A nanobody against a Streptomyces antibiotic biosynthesis monooxygenase

Target monooxygenase: MPVVVATVRTKPGRREDVLAAFRRHTPAVHAEPGCLLYAVHSGEDRVTVIENWADQASLDAHSAGPALEAIGAEIAEALAAPVDVAVLQPVPAGEPGKDRLPQT

Starting nanobody: EVQLVESGGGLVQPGGSLTLSCAASGFTISSYGMAWYRQAPGKKRELVAYISERGNPRYMKSVKGRFTISRDNAKNSVYLQMNSLRAEDTAVYYCAAINIRTFFAYWGQGTLVTVSS

The two are predicted to dock like this:
Amino acid sequence: MPVVVATVRTKPGRREDVLAAFRRHTPAVHAEPGCLLYAVHSGEDRVTVIENWADQASLDAHSAGPALEAIGAEIAEALAAPVDVAVLQPVPAGEPGKDRLPQT
Amino acid sequence: EVQLVESGGGLVQPGGSLTLSCAASGFTISSYGMAWYRQAPGKKRELVAYISERGNPRYMKSVKGRFTISRDNAKNSVYLQMNSLRAEDTAVYYCAAINIRTFFAYWGQGTLVTVSS
């Protein structure tokens, strides 16, 4: 079950425009097969998405899918840097339920 | 040197047509999403049309049915056919090549379209 952390660095004053693009398309991403989590977070001049996918095939379909393509086109002019994408695997350790992403 | 060069802008009457062209050099467009944006004075730059690397187009609501984006990878070029032009279409139009993995873009310098009676 791959985990993805995608970080968008925004130009000064453009974070809200980027958040608006994610708000427009997040419902479509949630409807994609195998989307377990797609959670958008804001920080100082950044927007970070924390994702969990059922399998690599579901993540690959998302990566090539129309919702992400629309987001990319809508945010391109507001980026300060290339989007940074990390594809991660869980490392189980310690107390069960505290070593995994919450299922909400 | 990476460049996108727009051409085909000009003055046109309402109801008229224009074809914008965007020629890329220093890279090949085949692995990029290609887009046209526009910016009217005092307004934010807005996405007008996008065509994926696979050739699937998308349009903003106000231009759907009037504008057509196309790409010719062999000529390393992207086009915007604009029909039934209206005064509110007046803007500087920019071509962009958007990296499909990082969404970072190369930008053209823009071409002015003026729709006036």

The site ran along the target's alanine-rich helical stretch from Ala64 to Glu77, through the loop from Leu79 to Pro82, and on to Val83. The nanobody laid CDR2 and several framework residues against the helix, while CDR3 covered both helix and loop. Every structure and effect described here was predicted, and none came from a measurement.

The first variant, F104W in CDR3, gave a large predicted gain and became the current lead. Phe104 had rested against the target's Leu79, Ala80, Ala81 and Pro82, and tryptophan kept the same partners. Its broader ring probably covered this nonpolar loop more fully.

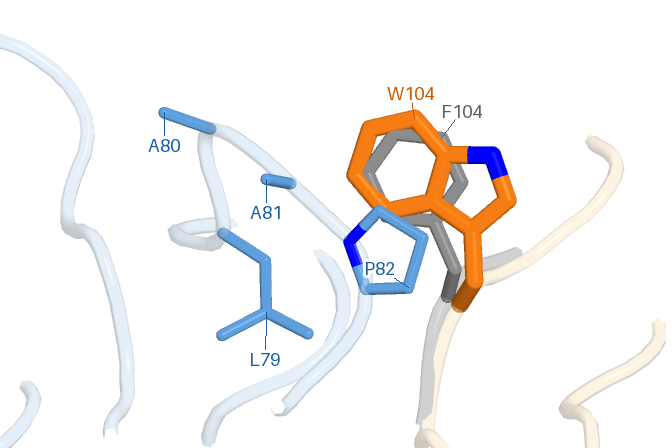
F104W beside target Leu79 to Pro82, with the old side chain gray, the new one orange and target residues blue. Here and below, any dashes link polar atoms that lie close in one sampled model; the text follows the consensus of the predictions, so the two can differ.

With Trp104 in place, I98N in CDR3 was expected to hurt badly. Ile98 had sat on the target's Ala73 and Ala76, whereas the variant could not be placed reliably. Alanine methyl groups offer an amide no hydrogen bonds, so burying asparagine there was probably costly.

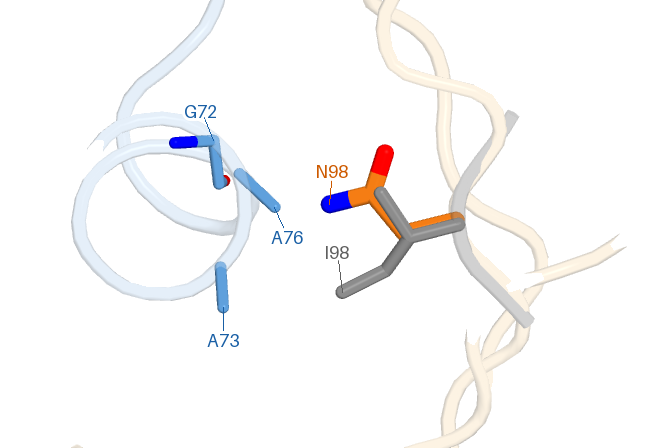
I98N laid onto the earlier design's pose, with target Gly72, Ala73 and Ala76.

I98A also made a far poorer predicted binder, again without a dependable pose. Alanine is nonpolar but presumably too short to reach target Ala73 and Ala76, suggesting that the position needed bulk as well.

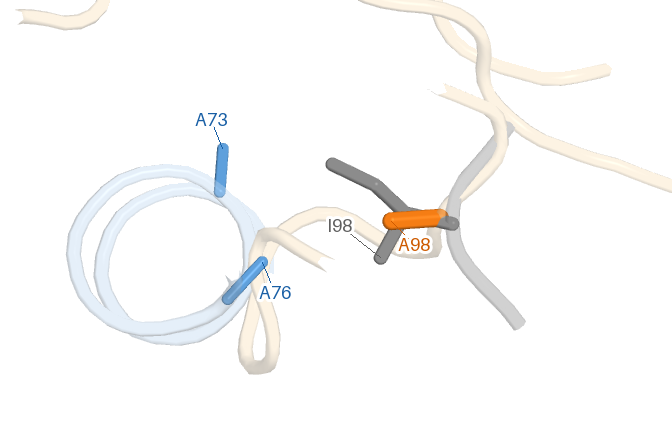
I98A laid onto the earlier design's pose, with target Ala73 and Ala76.

In CDR2, R54F was predicted to be neutral and was not kept. In the current lead, Arg54 donated a hydrogen bond to the backbone of target Ala64, while phenylalanine found no lasting contact. That bond alone seemed worth little.

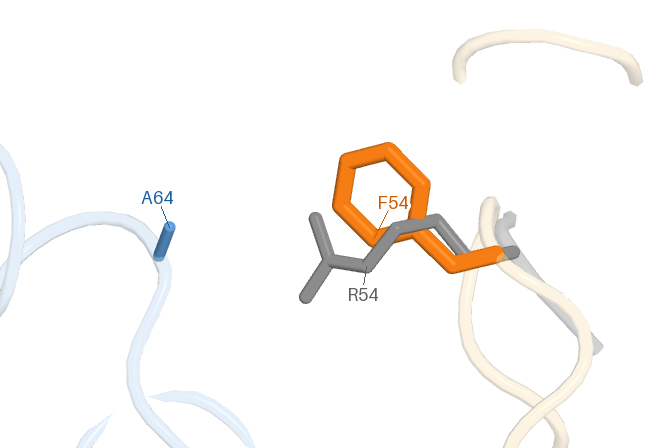
R54F near target Ala64.

R54K likewise left predicted affinity about the same. Lysine retained the charge but lost the bond to target Ala64 and found no steady replacement. Arg54 stayed.

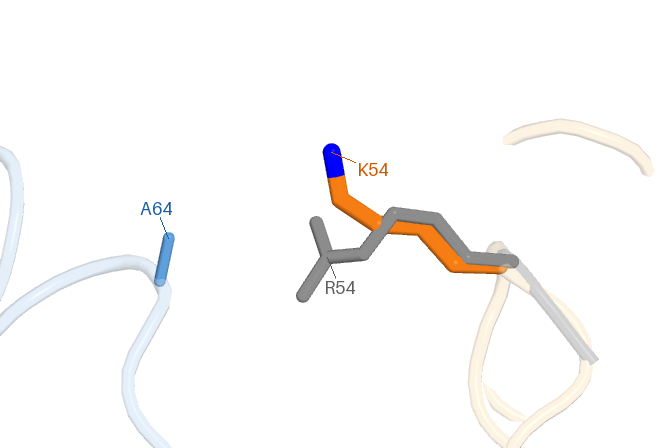
R54K near target Ala64.

Predicted affinity increased with R58L, also in CDR2. Leucine lay against target Ala70 as arginine had, and a purely nonpolar side chain may have suited that methyl group better. The nanobody's Arg54 also gained a salt bridge to target Glu69, so part of the benefit could have been indirect. The current lead now carried R58L+F104W.

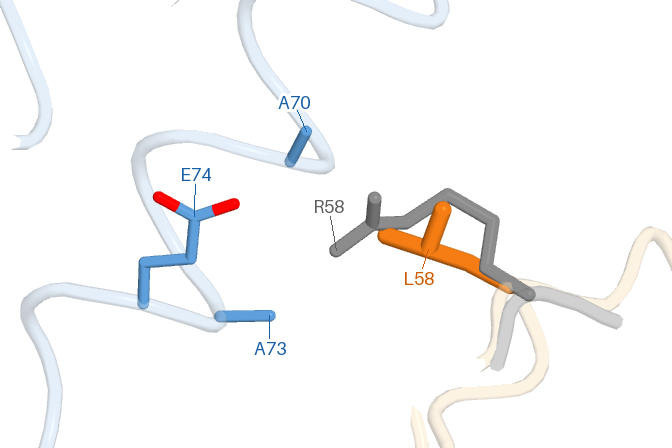
R58L with target Ala70, Ala73 and Glu74.

The CDR3 swap I100P made no appreciable predicted difference and was set aside. Neither residue touched the target consistently, and the loop apparently tolerated proline's restricted backbone.

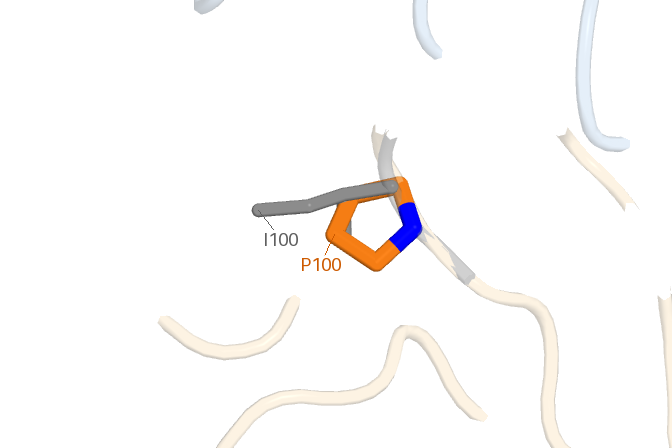
I100P, with no target residue close enough to be drawn.

T102L, further along CDR3, brought a large predicted loss. Thr102 had leaned on target Pro82 and formed a backbone-to-backbone hydrogen bond with target Val83, but the variant had no trustworthy pose. Leucine has the same backbone groups, so its greater size, or the loss of threonine's beta branching, may have disturbed that pairing.

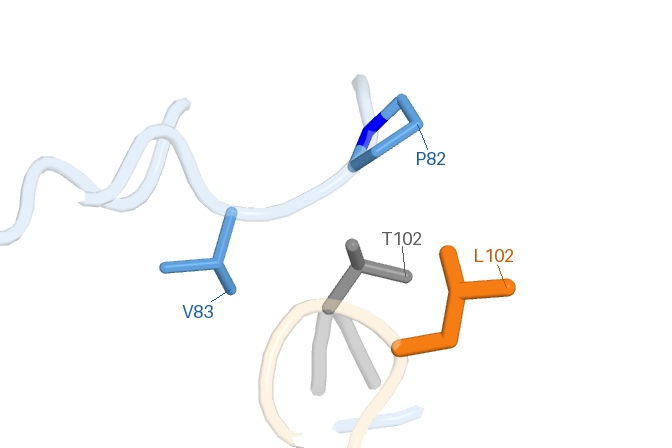
T102L with target Pro82 and Val83.

The reversion W104F was expected to hurt. Phenylalanine still reached target Leu79 through Pro82, which again pointed to the extent of the ring surface as tryptophan's likely advantage.

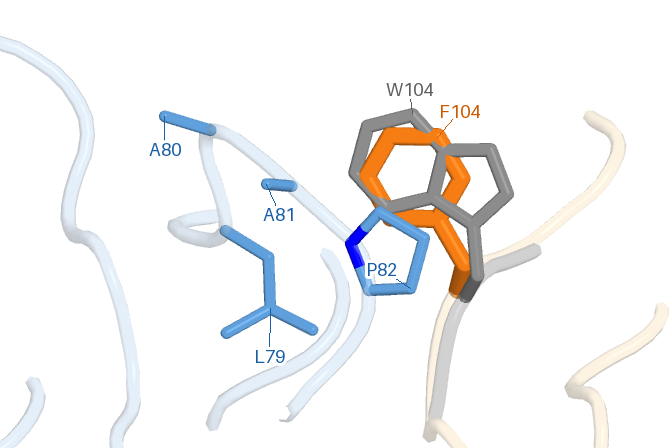
W104F against target Leu79, Ala80, Ala81 and Pro82.

With Y50N in CDR2, predicted affinity decreased sharply. Tyr50 had spanned target Glu69 and Ala73, while the shorter asparagine reached only Ala73. The nanobody's Arg54 also lost both its hydrogen bond to target Ala64 and its salt bridge to target Glu69. The ring may therefore have both covered the helix and helped to seat the rest of CDR2.

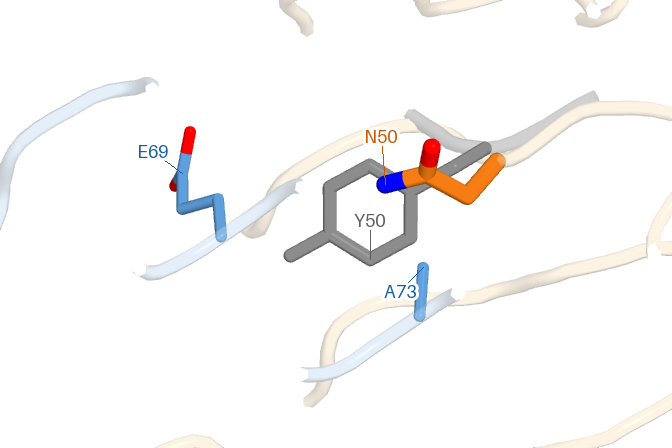
Y50N with target Glu69 and Ala73.

W104E was predicted to be strongly deleterious. Of the target loop that tryptophan had covered, glutamate touched only Pro82. It gave up packing and probably paid a further price for bringing a charge to a nonpolar surface.

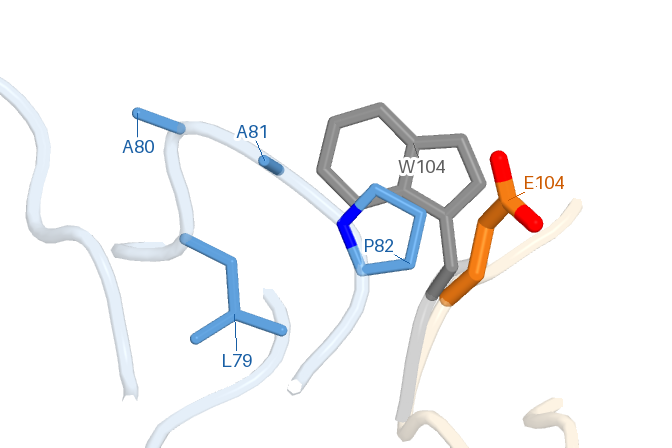
W104E beside target Leu79 to Pro82.

Back in CDR2, L58K was a much poorer predicted binder. Lysine left target Ala70, where leucine had rested, and only grazed target Pro66. The salt bridge from the nanobody's Arg54 to target Glu69 disappeared too. A like-charge approach between nanobody Lys44 and target Arg14 was relieved, but evidently that did not compensate.

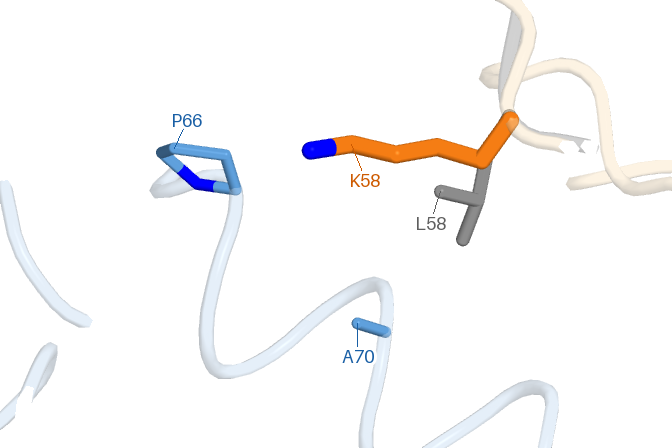
L58K with target Pro66 and Ala70.

L58V gave a predicted loss as well, though a smaller one. Valine kept the hydrophobic character but made no stable contact with the target. Being one carbon shorter than leucine, it probably fell short of target Ala70.

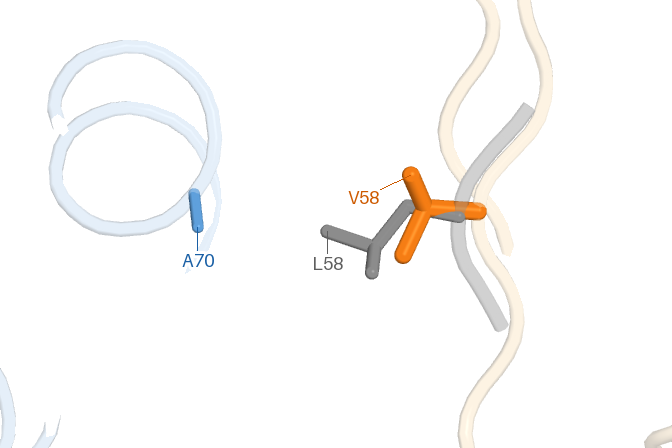
L58V near target Ala70.

The I98Y variant was expected to hurt greatly. Where isoleucine had fitted over target Ala73 and Ala76, tyrosine yielded no convincing binding arrangement. Its ring was plausibly too large, which, together with the asparagine and alanine results, suggested a snug space for a medium-sized aliphatic side chain.

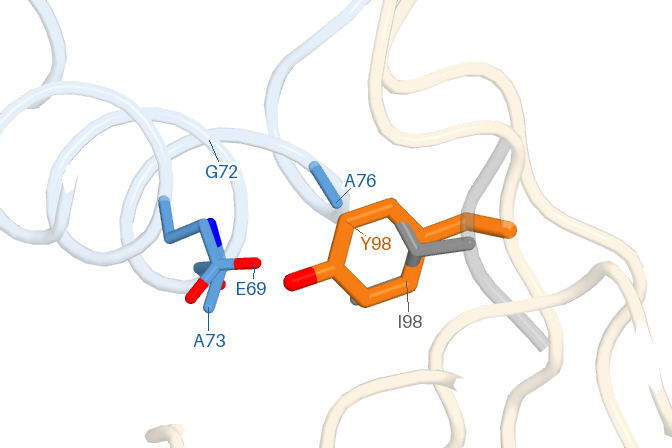
I98Y with target Glu69, Gly72, Ala73 and Ala76.

R54F was then made in the lead containing Leu58, and this time predicted affinity decreased. Phenylalanine again found no steady partner, but the swap now removed a salt bridge to target Glu69 as well as the hydrogen bond to target Ala64. That extra interaction probably explained why a previously neutral swap had become costly.

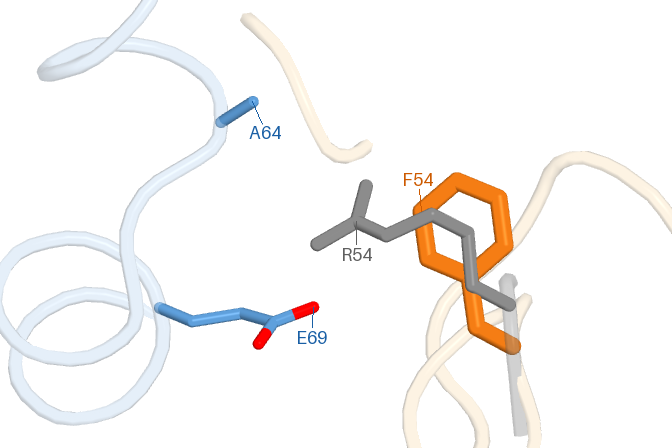
R54F with target Ala64 and Glu69.

For F103R in CDR3, the predicted loss was large. Phe103 had nestled among target Leu68, Gly72 and Val83, where glycine's lack of a side chain likely left room for a ring. The arginine variant could not be positioned with confidence, presumably because this hydrophobic patch was a poor home for a charge.

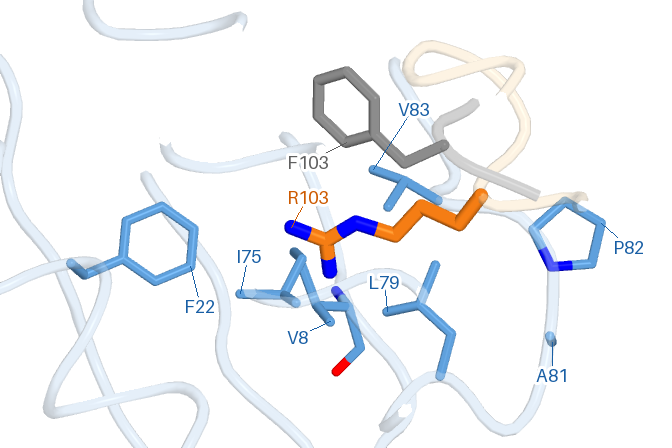
F103R laid onto the earlier design's pose, with target residues including Val8, Phe22, Ile75 and Val83.

W104L made a far poorer predicted binder. Leucine held on to target Pro82 but lost Leu79, Ala80 and Ala81, just as glutamate had. Hydrophobicity alone therefore seemed insufficient, since only the aromatic side chains had spanned the loop.

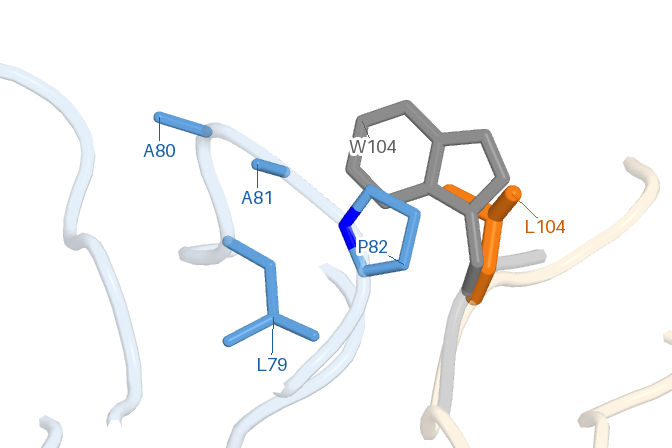
W104L beside target Leu79 to Pro82.

The best design overall was R58L+F104W, a far better predicted binder than the starting nanobody, with a confidently modelled interface.

Final nanobody: EVQLVESGGGLVQPGGSLTLSCAASGFTISSYGMAWYRQAPGKKRELVAYISERGNPLYMKSVKGRFTISRDNAKNSVYLQMNSLRAEDTAVYYCAAINIRTFWAYWGQGTLVTVSS

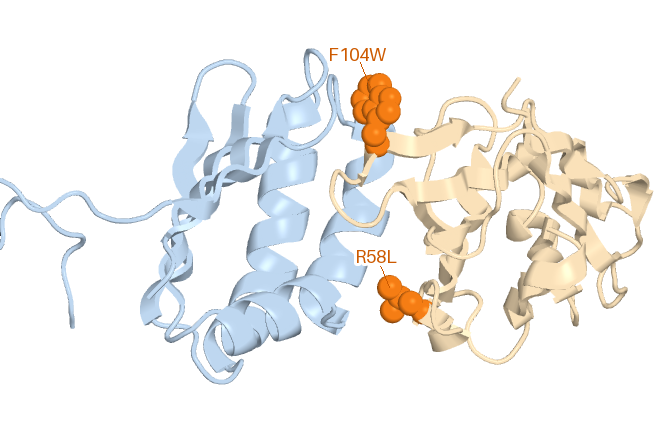
The final complex, with the target pale blue, the nanobody pale orange and the side chains changed by R58L+F104W as orange spheres.

Against this target, the predictions favored well-fitted nonpolar side chains over a surface rich in small residues. In the nanobody's CDR3, that meant a broad aromatic at 104, with tryptophan the best tried, across target Leu79 to Pro82. It also meant keeping Phe103 against target Leu68, Gly72 and Val83, Ile98 over target Ala73 and Ala76, and a compact Thr102 where the two backbones paired. In CDR2, they favored Tyr50 along the helix, leucine at 58 to reach target Ala70, and Arg54 once it could pair with target Glu69. Nanobody position 100 tolerated proline without benefit. The swaps to avoid, by these predictions, were those that put a charge at 103 or 104 or lysine at 58, shortened the favored side chains at 50, 58, 98 or 104, or added bulk at 98 or 102.